The target is a bacterial demethylmenaquinone methyltransferase.

Target sequence: MDIVLVIPEDSIILDLGTGHGLVLIKFASKISSEGHVTGIDVWKNRDQSNNSFKSKQQLLQEKNLENRSDLKTADMIELPFENKKYDFVTASMAIHNIKPKQNRYKALDEATRVLKTEGLLIILDTGNHKKEYLSYLIALGYRIKYAKTYGIIGWWTGPWMSSYAIIAEKNYDMIEKGYLIIWFNKSFFPSKIRTF

Starting nanobody sequence: QVKLEESGGGSVQTGGSLRLTCAASGRSFSRYLMGWFRQAPGKEREFVSGIYRTGSTFGYADSVKGRFTISRDNAKNTVDLQMNSLKPEDTAIYYCAADFYFIETPDYTVIDYWGQGTQVTVSS

All structures and binding outcomes here are computed predictions, not measurements.

With the starting nanobody as the baseline, what does the mutation Asp112Asn do? The binder's Asp112, in CDR3, forms salt bridges with target Arg143 and Lys145 but sits near the negative Glu169.

Prediction: It is expected to help, and this mutant becomes the baseline. The pose shifts, and Asn112 only grazes those residues. Relief of charge repulsion may outweigh the lost salt bridges.

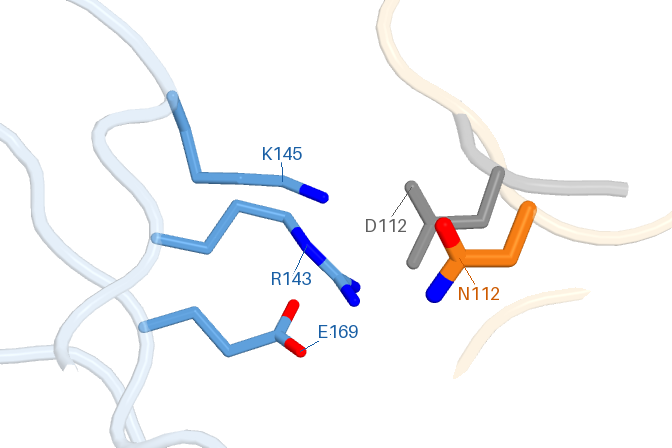
Asp112Asn, with the old side chain gray, the new one orange, and target Arg143, Lys145 and Glu169 blue. Dashes in these pictures mark polar contacts in a single prediction; the description keeps to bonds found in a majority of the models.

How does Phe58Trp + Phe100Arg + Glu104Ile fare? Phe58 in CDR2 rests on target Val6. In CDR3, Phe100 contacts target Pro8, Asp87 and Phe88, and Glu104 shares a backbone hydrogen bond with target Val4.

Prediction: The mutant is predicted to be beneficial and is carried forward. Trp58 and Ile104 preserve their predecessors' contacts, while Arg100 forms a salt bridge with target Glu118. The pose shifts, taking binder Ile103 off target Leu5. The new charge pair may contribute, though its effect is not isolated.

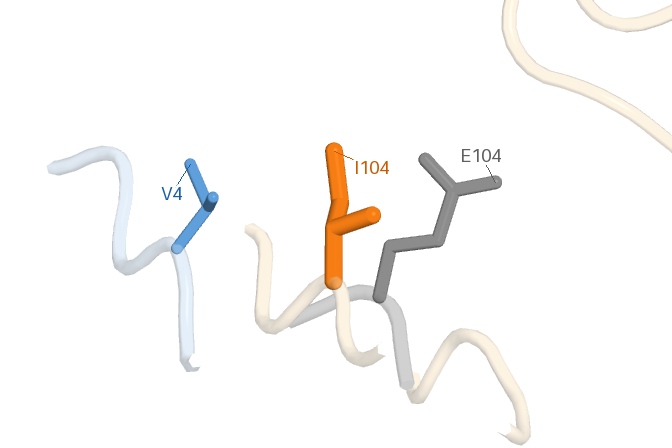
Glu104Ile beside target Val4.

What follows from Ser56Phe + Ile103Val + Val110Phe? Ser56 in CDR2 grazes target Glu9, while Ile103 and Val110 in CDR3 lie against target Ile167 and Lys145, respectively.

Prediction: This is expected to hurt greatly, so the baseline stays. Phe56 still only grazes Glu9, and Phe110 adds target Tyr146, but Val103 makes just faint contacts. Valine may be too short for this hydrophobic patch.

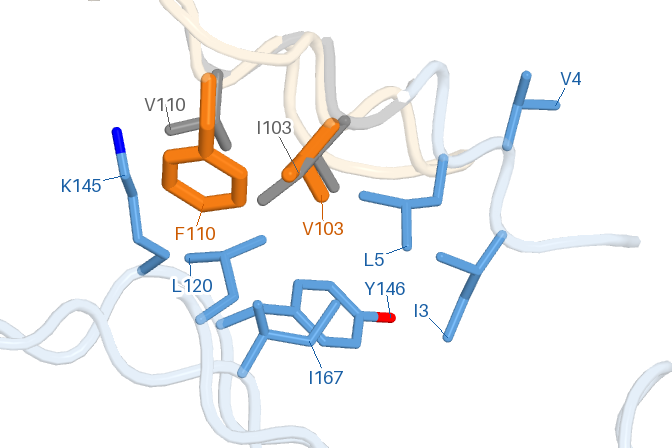
Ile103Val + Val110Phe with target Leu5, Lys145, Tyr146 and Ile167.

What about Tyr101Leu + Ile103Met + Pro106Asn, all in CDR3? Tyr101 contacts target Leu120 and Lys145 and hydrogen-bonds to Glu169, Ile103 meets target Ile167, and Pro106 brushes target Asp2.

Prediction: The set is predicted to be deleterious and is dropped. In a shifted pose, Leu101 meets target Leu5, Phe88 and Leu120, Met103 moves to target Ile3, Tyr146 and Trp155, and Asn106 reaches target Met1. These gains apparently cannot offset losses that include the Glu169 hydrogen bond.

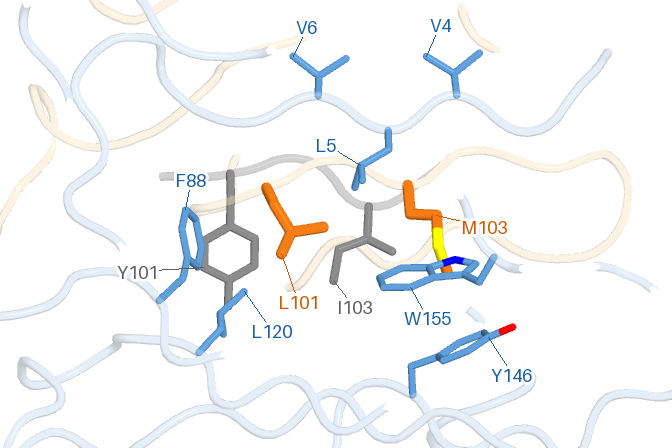
Tyr101Leu + Ile103Met with target Leu5, Phe88, Leu120, Tyr146 and Trp155.

What does Leu33Arg + Tyr101Lys + Phe102Tyr do? Leu33 in CDR1 nestles against target Val6, Ile7 and Pro8. Tyr101 bonds to target Glu169, and Phe102 in CDR3 holds target Val6 through packing and a backbone hydrogen bond.

Prediction: It is expected to hurt badly and is not kept. No reliable binding pose emerges, so new contacts are unknown. Placing charges against nonpolar surface is a plausible cause.

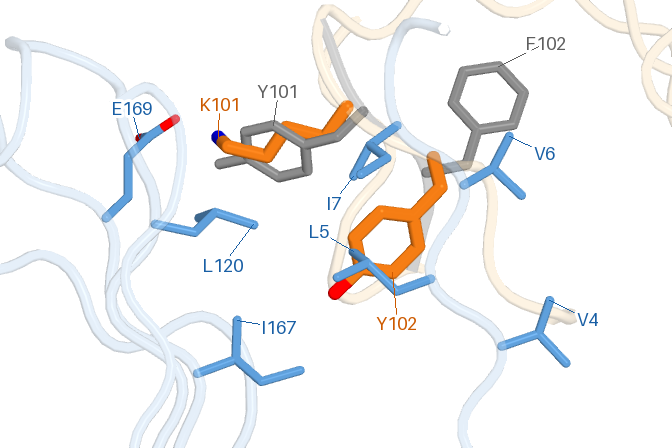
Tyr101Lys + Phe102Tyr laid onto the baseline pose, with target Val6, Leu120 and Glu169.

How does Tyr101Trp + Ile103Leu + Asn112Gly compare? Tyr101 touches target Leu120, Lys145 and Glu169, Ile103 meets target Ile167, and Asn112 skims target Arg143 and Lys145.

Prediction: A deleterious effect is predicted, and the baseline holds. Trp101 contacts target Phe88, Leu120 and Lys145, Leu103 contacts target Leu5, Tyr146 and Ile167, and Gly112 has no stable partner. Extra packing may not replace the tyrosine's hydrogen bond.

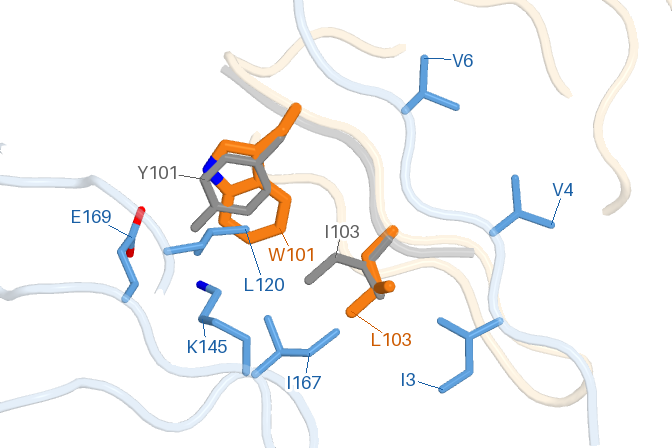
Tyr101Trp + Ile103Leu with target Leu120, Lys145, Ile167 and Glu169.

What happens with Tyr108Glu, which replaces a CDR3 ring lying against target Tyr146?

Prediction: The mutation is predicted to be neutral and is not adopted. Glu108 also lies against Tyr146, suggesting that an aromatic ring is unnecessary here.

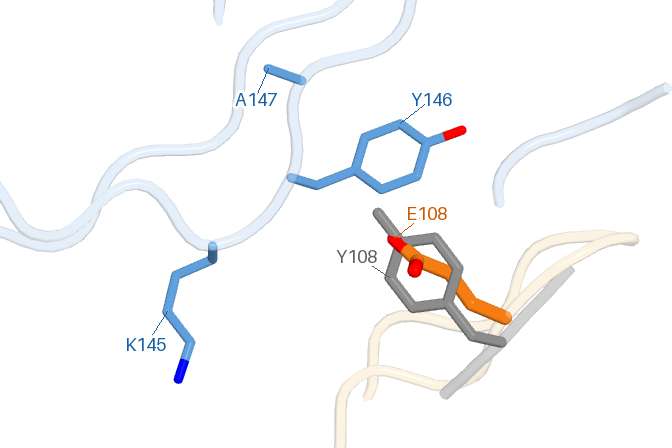
Tyr108Glu with target Lys145, Tyr146 and Ala147.

What is the effect of Leu33Tyr + Arg100Lys + Tyr101Leu? Leu33 covers target Val6 to Pro8, Arg100 pairs with target Glu118, and Tyr101 bonds to target Glu169.

Prediction: Expected to hurt severely, this mutant is discarded. It cannot be placed on the target with confidence. Crowding at position 33 and the missing hydroxyl at 101 are possible causes.

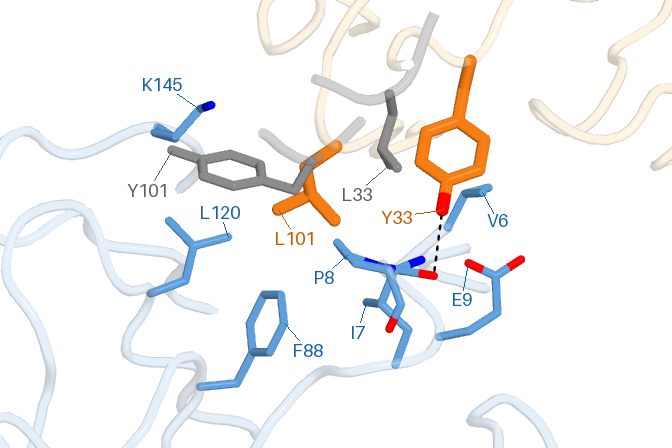
Leu33Tyr + Tyr101Leu with target Val6, Ile7, Pro8 and Leu120.

Where does Tyr52His + Asp99Gly + Tyr108Gly lead? Tyr52 in CDR2 leans on target Glu9, Asp99 in CDR3 has no stable contact in this baseline, and Tyr108 meets target Tyr146.

Prediction: The trio is expected to help and becomes the baseline. His52 stays against Glu9, which gains a hydrogen bond from binder Ser56. Neither glycine holds a lasting contact. The added bond or greater loop freedom could be responsible.

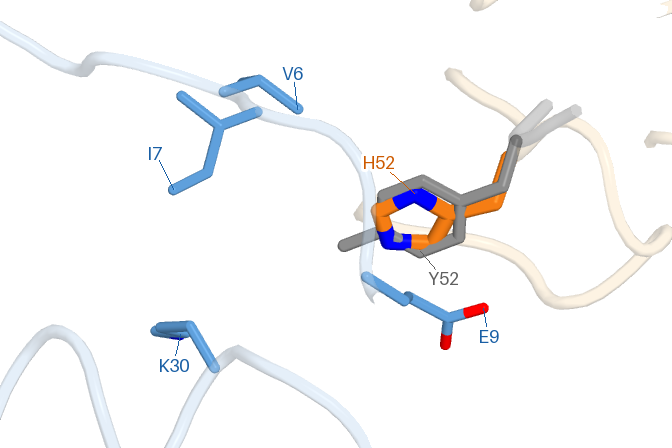
Tyr52His with target Val6, Ile7, Glu9 and Lys30.

What does Tyr101Ser do alone? The tyrosine lies against target Leu120 and Lys145 and hydrogen-bonds to Glu169.

Prediction: It is predicted to be strongly deleterious, so tyrosine stays. Ser101 contacts only target Phe88. Serine has a hydroxyl, but probably lacks the reach and bulk to engage Glu169 and Leu120.

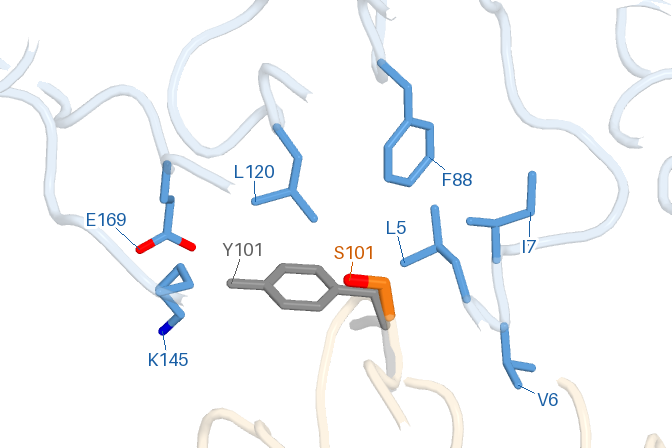
Tyr101Ser with target Phe88, Leu120, Lys145 and Glu169.

How does Leu33Tyr + Tyr101His + Phe102Trp fare? Leu33 and Phe102 both contact target Val6, while Tyr101 spans target Leu120, Lys145 and Glu169.

Prediction: The combination is expected to hurt greatly and is set aside. With no trustworthy pose, contacts cannot explain it, though larger rings may crowd Val6.

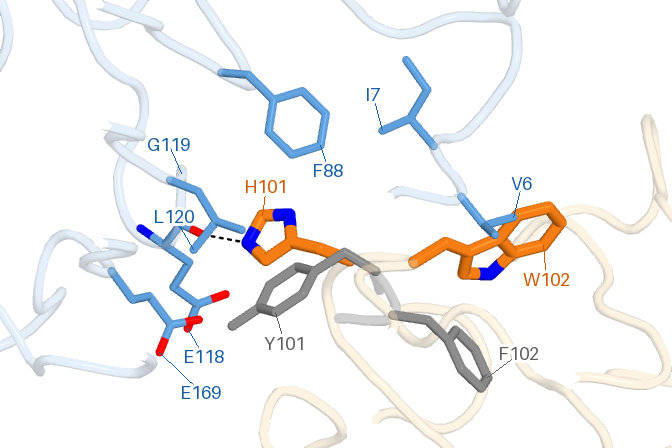
Tyr101His + Phe102Trp with target Val6, Phe88, Leu120 and Glu169.

What comes of Thr54Ser + Asp107Thr + Ile111Ala? Thr54 in CDR2 hydrogen-bonds to target Glu9. In CDR3, Asp107 forms a salt bridge with target Lys148, and Ile111 has no lasting target partner.

Prediction: This mutant is predicted to be beneficial and is the new baseline. Ser54 keeps the hydrogen bond, Thr107 and Ala111 make no stable contact, and binder Tyr101 loses its packing against target Lys145. These changes do not explain the gain.

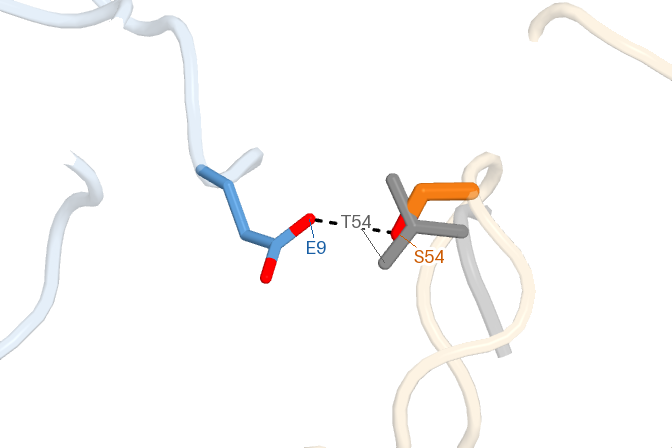
Thr54Ser beside target Glu9.

What about Trp58Ile + Phe102Ile + Pro106Lys? Both aromatic residues press against target Val6, and Pro106 now rests on target Asp2.

Prediction: These mutations are expected to hurt and are left behind. Both isoleucines still contact Val6 and the backbone bond at 102 survives, but Lys106 scarcely reaches Asp2. Broad rings may cover Val6 better, or proline may steady the loop.

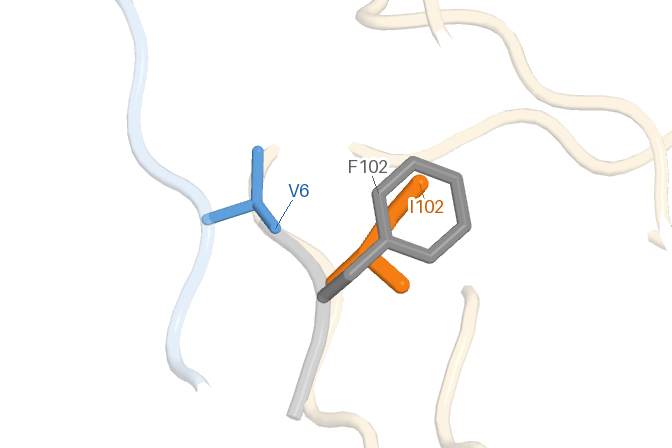
Phe102Ile beside target Val6.

What is the effect of Arg53Ile? This CDR2 arginine lies against target Pro8 and forms a salt bridge with Asp10.

Prediction: A neutral effect is predicted, and the baseline keeps arginine. Ile53 loses both contacts, which suggests they add little, perhaps because water competes for the charges.

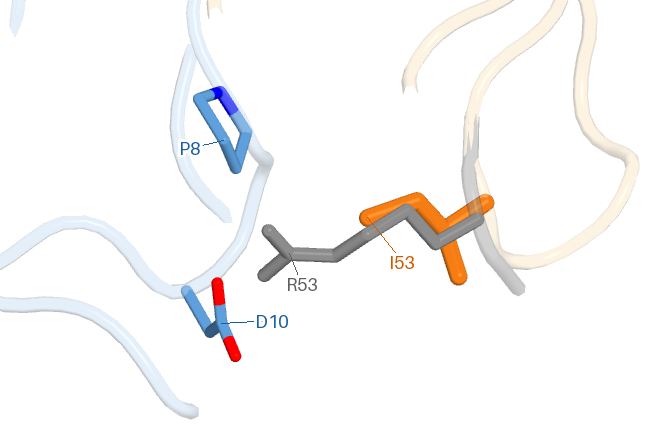
Arg53Ile with target Pro8 and Asp10.

How does Leu33Asp + His52Tyr + Ile104Glu compare? Leu33 covers target Val6 to Pro8, His52 meets target Glu9, and the Ile104 backbone bonds to target Val4.

Prediction: The mutant is predicted to be highly deleterious and is dropped. Tyr52 and Glu104 preserve their contacts, but Asp33 retains only Pro8. Binder Ser56 loses its bond to Glu9, and binder Phe102 its packing against Val6. A charge beside this nonpolar stretch is a likely cause, although the two reversions may contribute.

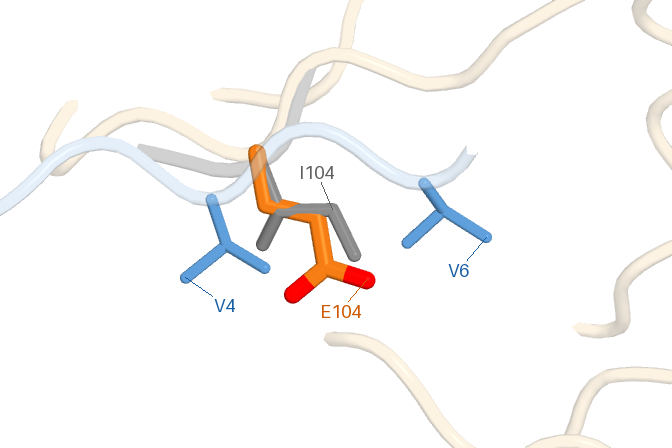
Ile104Glu with target Val4 and Val6.

What does Arg53Lys + Tyr101Met + Phe102Ile do? Arg53 contacts target Pro8 and Asp10, Tyr101 engages target Leu120 and Glu169, and Phe102 holds target Val6.

Prediction: It is expected to hurt a great deal, leaving the baseline unchanged. Lys53 keeps only the salt bridge, and Ile102 only the backbone bond. Met101 settles among target Leu5, Ile7, Phe88, Leu120 and Ile122, while binder Arg100 trades a salt bridge with target Glu169 for one with Asp87. Losing hold of Glu169 and the Val6 side chain may outweigh the new contacts.

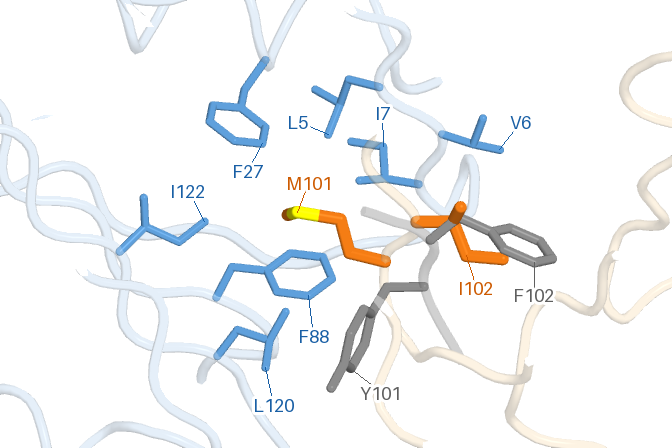
Tyr101Met + Phe102Ile with target Leu5, Val6, Ile7, Phe88, Leu120 and Ile122.

What follows from Leu33His + Arg53Tyr + Tyr101Ile? Leu33 sits on target Val6 to Pro8, Arg53 pairs with target Asp10, and Tyr101 bonds to target Glu169.

Prediction: This is predicted to be strongly deleterious and is not kept. The pose is too uncertain to assign contacts, but earlier mutants point to positions 33 and 101 more than 53.

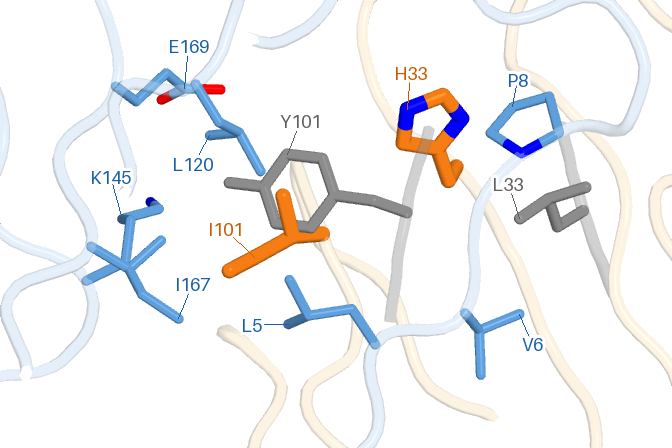
Leu33His + Tyr101Ile with target Val6, Pro8, Leu120 and Glu169.

The best design carries Tyr52His + Thr54Ser + Phe58Trp + Asp99Gly + Phe100Arg + Glu104Ile + Asp107Thr + Tyr108Gly + Ile111Ala + Asp112Asn. It is predicted to bind far better than the start, with a confidently modelled interface.

Its sequence: QVKLEESGGGSVQTGGSLRLTCAASGRSFSRYLMGWFRQAPGKEREFVSGIHRSGSTWGYADSVKGRFTISRDNAKNTVDLQMNSLKPEDTAIYYCAAGRYFIITPTGTVANYWGQGTQVTVSS

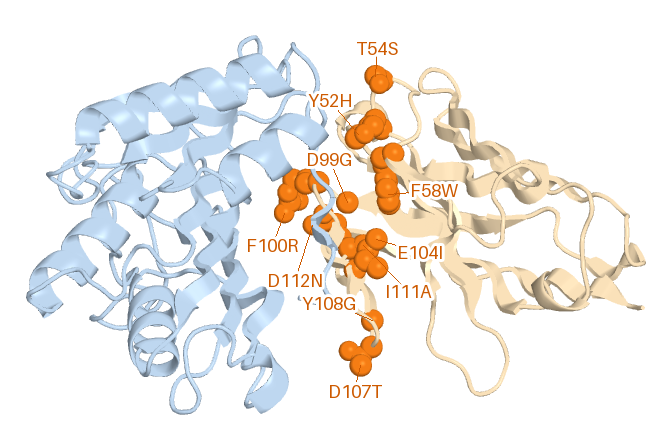
The whole complex, with the target pale blue, the binder pale orange and side chains that differ from the start as orange spheres.

The predictions favor a binder whose CDR3 backbone, at 102 and 104, hydrogen-bonds to the target strand bearing Val4 and Val6. The clearest side-chain preference is binder Tyr101, which combines a ring against target Leu120 with a hydrogen bond to Glu169. Hydrophobic Leu33, Trp58 and Phe102 on the binder surround target Val6, and binder Ile103 meets target Ile167, although the evidence for these four comes from combined mutations.

Around this core, the favored design offers target Glu9 a histidine at 52 and small hydrogen-bond donors at 54 and 56. It pairs an arginine at 100 with target Glu118 and Glu169, and has neutral asparagine in place of aspartate at 112. Binder positions 53 and 108 appear tolerant. The predictions argue against charged or aromatic residues at 33, against replacing Tyr101, Phe102 or Ile103 even with similar side chains, and against assuming that more salt bridges or contacts make a better design.